# Redesigning a nanobody against a VapC toxin

The target was a bacterial VapC family toxin from a type II toxin-antitoxin system.

Target sequence: MSNELLVDTNILVYAIDEDSQFYATSRSVLQKKDKTLFTTSKNITEFLTVMTRSSGYGLSTETALNLLQKLIQQLEIIYPTPDSLATFLELVASYQPSGLKLHDFEIISIALANGICDIATFNQKDFQTITEITLFEL

Starting nanobody: DVQLQESGGGLVQAGGSLRLSCAASGSISSIRFVGWWRQAPGKEREFVARIDEYGDTKLADSVKGRFTISIDSAENTLALQMNRLKPEDTAVYYCFADSYDDYWGQGTQVTVSS

None of these binders was made or assayed; all structures and effects on binding were predicted.

## S30D, Y54P, D56L and D102E

The first mutant combined S30D, Y54P, D56L and D102E, and the calculation strongly disfavored it against the start. The nanobody's Tyr54, in CDR2, had rested against the toxin's Asn10, Tyr14, Phe22, Phe122 and Asn123, while its Asp56 hydrogen-bonded to the toxin's Ser20 and Gln21 backbone. Proline has no aromatic ring, and leucine's side chain cannot make those bonds. Either loss may have mattered, but the mutant could not be placed reliably.

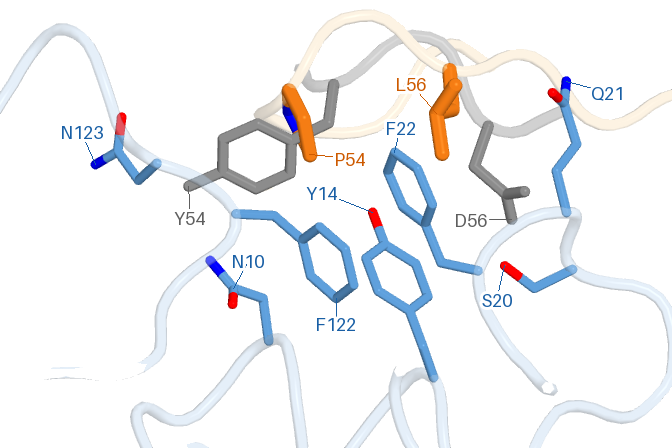
D56L and Y54P near the toxin's Tyr14, Ser20 and Phe22, with old side chains gray, new ones orange and target residues blue. In every panel, a dashed line is a polar contact in that particular model; the text counts only contacts that most of the models share.

## F33Y, R50Q, G55N and D98S

Together, F33Y, R50Q, G55N and D98S were disfavored against the start. Nanobody positions 33 and 50 lost their hold on the toxin's Gly56. In CDR3, Ser98 preserved a hydrogen bond to the toxin's Ser55 but, being uncharged, gave up the salt bridge to its Arg53. The nanobody's Asn55 retained the backbone bond to the toxin's Gln21.

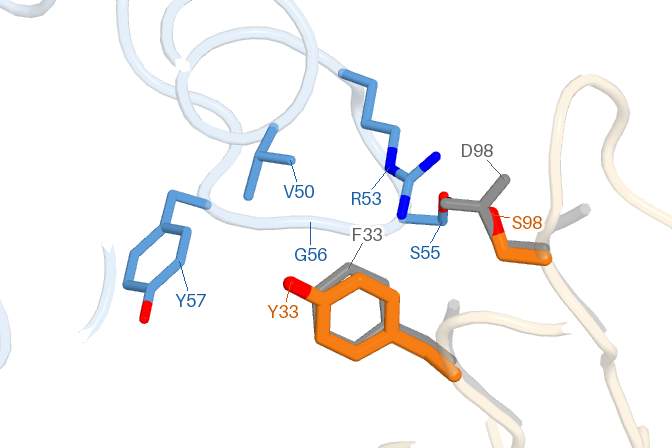
F33Y and D98S beside the toxin's Val50, Arg53, Ser55 and Gly56.

## R32K and Y54F

The calculation favored R32K with Y54F, and this mutant became the running best. Arg32, in CDR1, had sat near the toxin's Arg53, whereas lysine made no lasting contact, perhaps easing repulsion between positive charges. The nanobody's Phe54 kept all of tyrosine's partners except the toxin's Phe22, suggesting that the hydroxyl was dispensable. Neither swap could be credited alone.

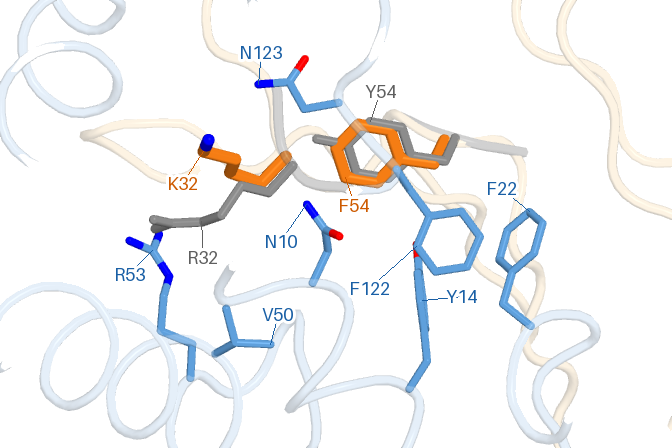
Y54F and R32K with the toxin's Tyr14, Phe22, Arg53 and Phe122.

## F33P and D56L

Pairing F33P with D56L was strongly disfavored, and no dependable complex emerged. Phe33, in CDR1, had lain against the toxin's Val50 and Gly56. Proline may have cost that packing or bent the loop, while leucine removed the carboxylate that bonded to the toxin's Ser20 and Gln21.

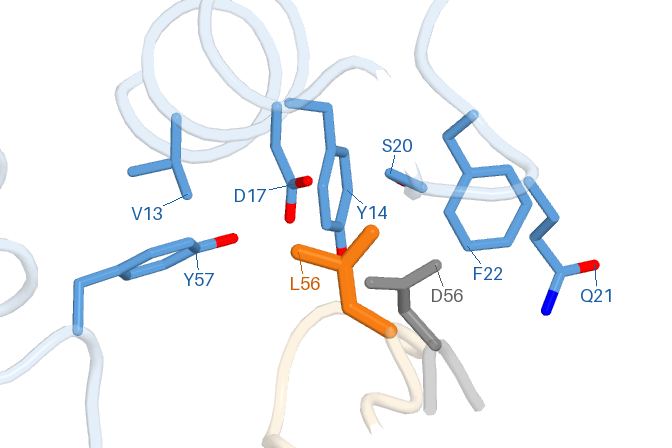
D56L laid onto the earlier design's pose, near the toxin's Asp17, Ser20 and Gln21.

## F54P and D56E

The mutant carrying F54P and D56E was strongly disfavored. Its position on the toxin was uncertain, so only the old contacts offered clues. Proline removed the ring that met the toxin's Tyr14 and Phe122, and glutamate lengthened a side chain already within bonding reach of the toxin's Ser20.

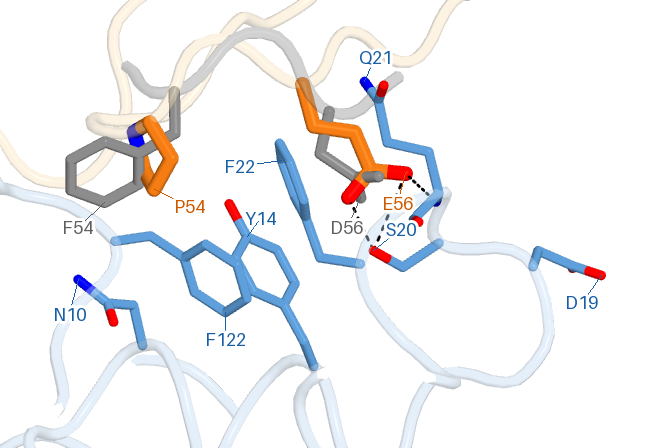
D56E and F54P among the toxin's Tyr14, Ser20, Gln21 and Phe122.

## R50Y

On its own, R50Y was strongly disfavored. The nanobody's Arg50 had hydrogen-bonded to the backbone of the toxin's Ser55 and Gly56, a loop that tyrosine only grazed. Nanobody residues Phe33, Asp98 and Ser99 lost contacts too. A rigid ring probably could not replace arginine's flexible reach toward backbone carbonyls.

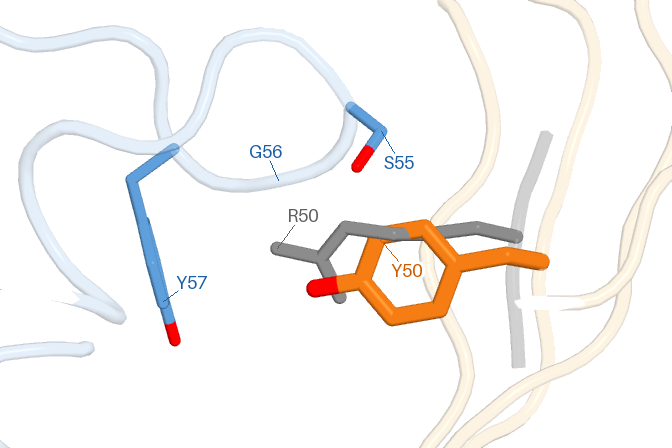
R50Y beside the toxin's Ser55, Gly56 and Tyr57.

## D52K and D102S

The calculation strongly disfavored D52K with D102S and found no convincing placement. The nanobody's Asp52 had hydrogen-bonded to the toxin's Tyr14, and its Asp102 had formed a salt bridge with the toxin's Arg53. Reversing one charge and erasing the other plausibly disrupted both.

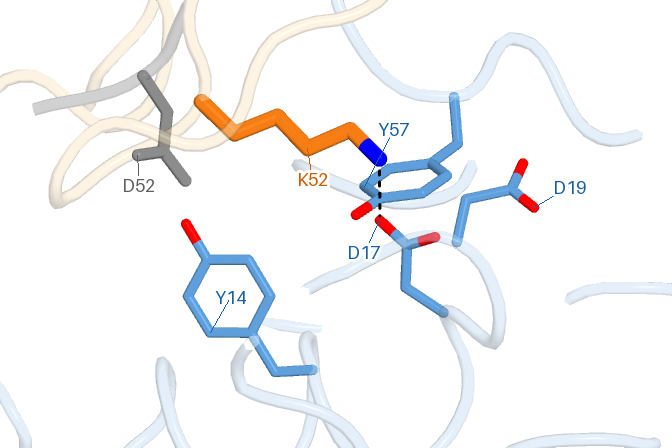
D52K near the toxin's Tyr14, Asp17, Asp19 and Tyr57.

## R50S

The single swap R50S was disfavored. Serine made no steady contact with the toxin, and the same neighboring contacts vanished as with tyrosine. The milder penalty suggested that losing arginine's backbone bonds was costly, and accommodating a bulky ring costlier still.

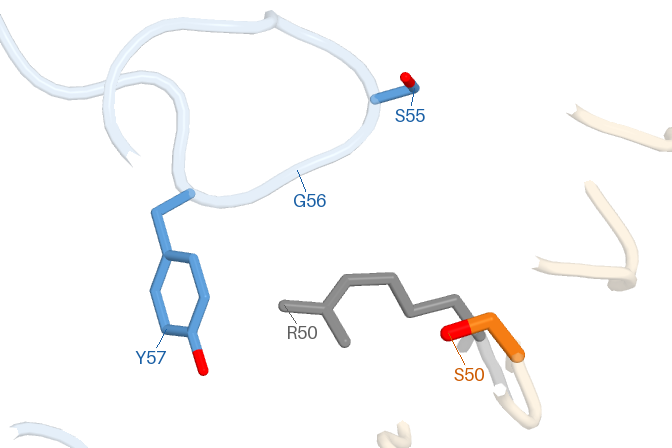
R50S with the toxin's Ser55, Gly56 and Tyr57.

## F54L and G55S

F54L and G55S were disfavored as a pair. Leucine still met the toxin's Asn10, Tyr14 and Phe122 but missed its Asn123, so a broad ring may cover this patch better. The new serine kept the backbone bond to the toxin's Gln21. Farther away, the nanobody's Ser30 and Ser99 lost contacts.

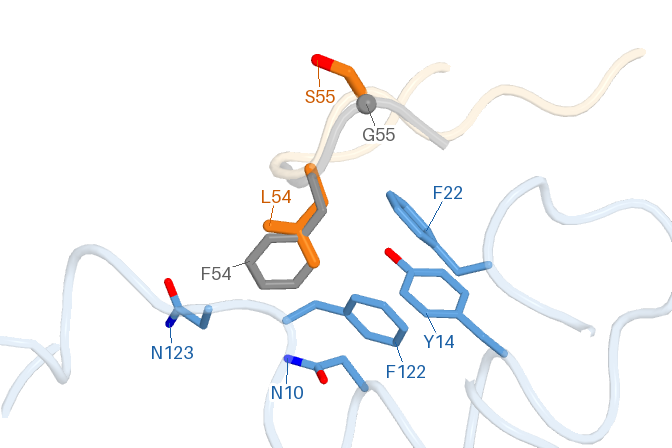
F54L and G55S near the toxin's Asn10, Tyr14, Phe122 and Asn123.

## D56E

Taken alone, D56E was disfavored by the calculation. Glutamate traded the hydrogen bond to the toxin's Ser20 for one to its Gln21, and stayed near its like-charged Asp17. The nanobody's Lys58 also came off the toxin's Tyr57. With charge unchanged, the extra length was the likely problem.

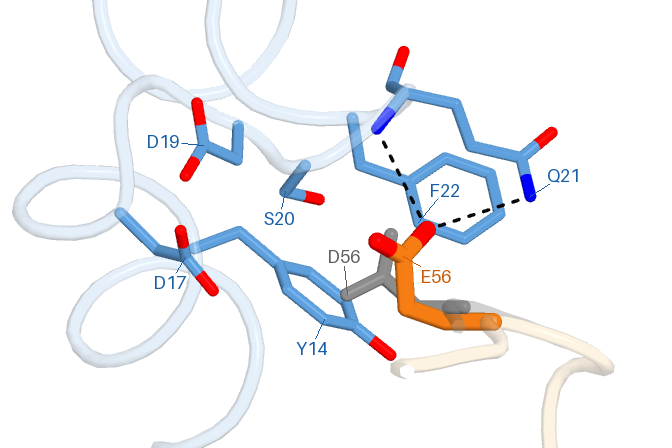
D56E beside the toxin's Asp17, Ser20, Gln21 and Phe22.

## I31M, D98L, Y100D and D102E

The combination of I31M, D98L, Y100D and D102E was favored and became the running best. In CDR3, Leu98 leaned against the toxin's Arg53, replacing aspartate's salt bridge and giving up its bond to the toxin's Ser55. The nanobody's Glu102 now made both kinds of interaction with those residues. Arginine has a hydrocarbon stem and a charged tip, so it can suit nonpolar and acidic neighbors at once.

There were losses too. The nanobody's Ser30 and Asp100 made little or no contact with the toxin's Leu100, its Phe33 loosened, and its Met31 found no steady partner. The contacts did not fully explain the gain, and no swap was isolated.

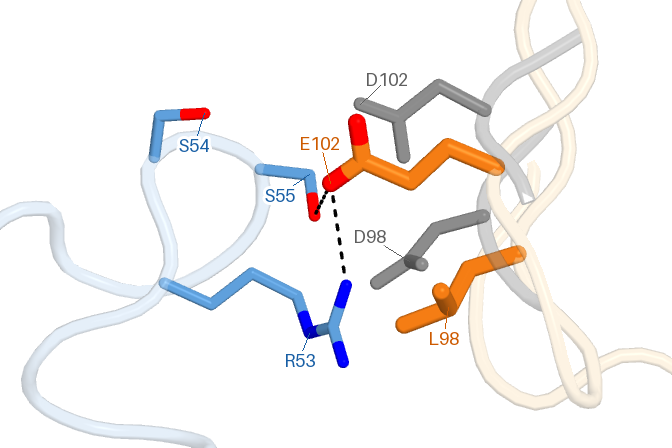
D98L and D102E with the toxin's Arg53, Ser54 and Ser55.

## F33M, D52G, K58L and S99R

A mutant with F33M, D52G, K58L and S99R was strongly disfavored and gave no trustworthy complex. Glycine removed the side chain that bonded to the toxin's Tyr14, and leucine removed the charge paired with its Asp17. Nanobody positions 33 and 99 had only brushed the target, though those swaps could also have contributed.

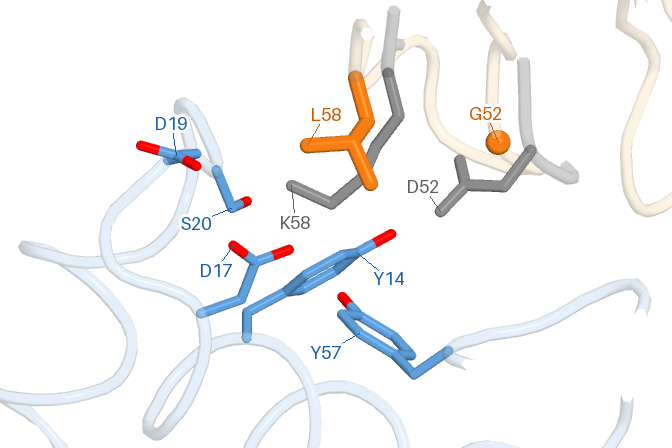
K58L and D52G near the toxin's Tyr14, Asp17 and Tyr57.

## F33Y

By itself, F33Y was favored, and it joined the running best. Where phenylalanine had just skimmed the toxin's Val50, tyrosine settled against its Ser55 and Gly56. That packing apparently outweighed the lost salt bridge between the nanobody's Glu102 and the toxin's Arg53. The same swap had made little contact in the disfavored second mutant, so its value may depend on neighbors such as the nanobody's Arg50.

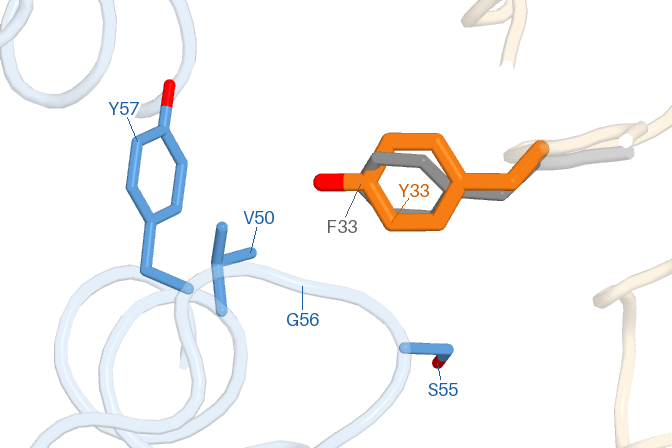
F33Y beside the toxin's Val50, Ser55, Gly56 and Tyr57.

## R50Y, D56L, K58R and D100M

The calculation strongly disfavored R50Y, D56L, K58R and D100M together, leaving the binding geometry unresolved. The side chains that had hydrogen-bonded to the toxin's Gly56, Ser20 and Gln21 were gone. R50Y had already been costly alone, so little could be learned about the other swaps.

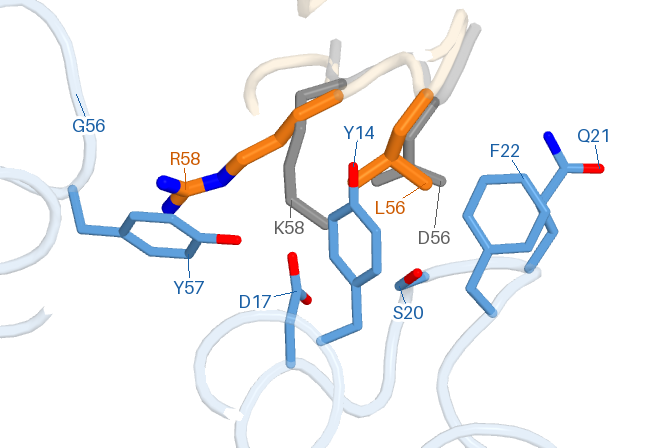
D56L and K58R among the toxin's Asp17, Ser20, Gln21 and Tyr57.

## L98F and S99P

In CDR3, L98F with S99P was strongly disfavored. Phenylalanine still lay against the toxin's Arg53, and the nanobody's Asp100 gained packing on the toxin's Leu100, but its Tyr33 slipped off the toxin's Ser55. These modest changes hardly explained so large a penalty; proline may have strained the loop, or the ring crowded it.

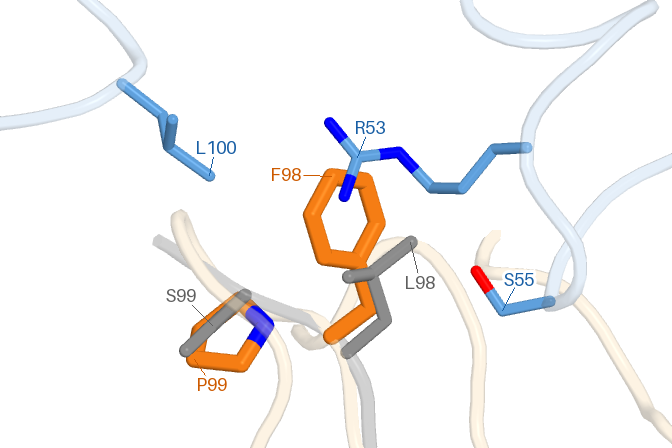
L98F and S99P with the toxin's Arg53, Ser55 and Leu100.

## F96V and E102L

Combining F96V and E102L was strongly disfavored. The nanobody's Phe96 had pressed against the toxin's Ser55, and its Glu102 had lightly touched the same loop. Neither replacement held a contact. The nanobody's Tyr33 and Arg50 also let go of the toxin's Gly56, suggesting that the residues around this loop supported one another.

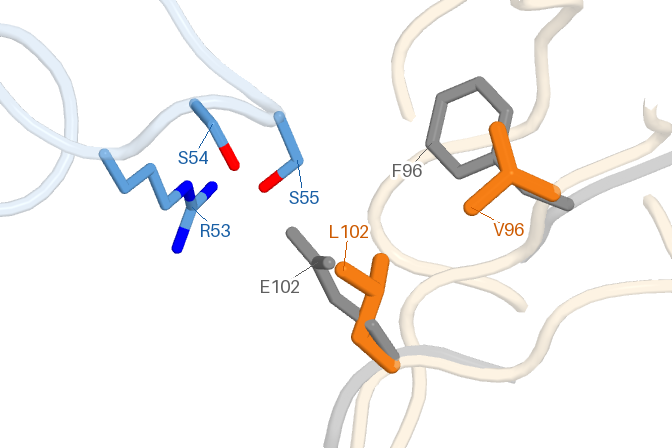
E102L and F96V near the toxin's Arg53, Ser54 and Ser55.

## F96N

The calculation disfavored F96N. Asparagine scarcely reached the toxin's Ser55, and new packing between the nanobody's Asp100 and the toxin's Leu100 did not compensate. Even against serine, a broad ring seemed more useful than a small polar group.

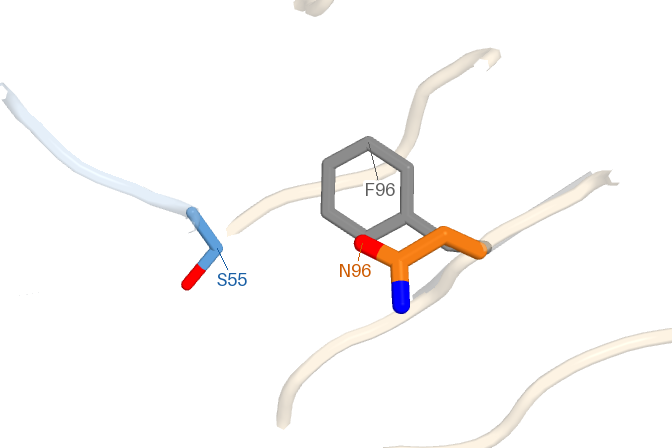
F96N beside the toxin's Ser55.

## I31M, R32K, F33Y, Y54F, D98L, Y100D and D102E together

The overall best design carried these swaps. The calculation strongly favored it over the start and modelled its interface with confidence.

Final nanobody: DVQLQESGGGLVQAGGSLRLSCAASGSISSMKYVGWWRQAPGKEREFVARIDEFGDTKLADSVKGRFTISIDSAENTLALQMNRLKPEDTAVYYCFALSDDEYWGQGTQVTVSS

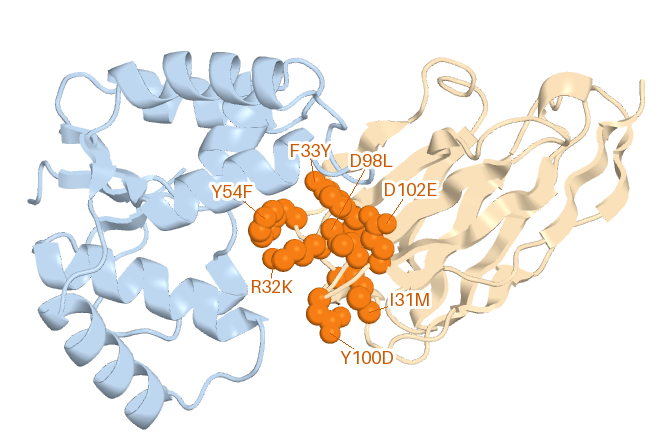
The whole final complex, with the toxin pale blue, the nanobody pale orange and side chains that differ from the start as orange spheres.

The predictions favored a binder that held two regions of this toxin. Around the toxin's Tyr14, CDR2 supplied an aromatic ring at position 54, short hydrogen-bonding aspartates at 52 and 56, and a backbone bond from Gly55, while its Lys58 paired with the toxin's Asp17. The case for aspartate at 56 was the most direct, since the other positions changed only in combinations.

Along the toxin's loop from Arg53 to Gly56, the predictions favored the nanobody's Arg50 for bonding to the backbone, with aromatic packing from its Tyr33, Phe96 and the unvaried framework Trp37. The favored combinations also put the nanobody's Leu98 against the toxin's Arg53 and took a positive charge out of that arginine's vicinity.

The predictions argued against replacing the nanobody's Arg50, shrinking its Phe96 or lengthening its Asp56. Every mutant that put proline into a binding loop, placed leucine at 56 or removed Asp52 was strongly disfavored, although each carried other swaps as well.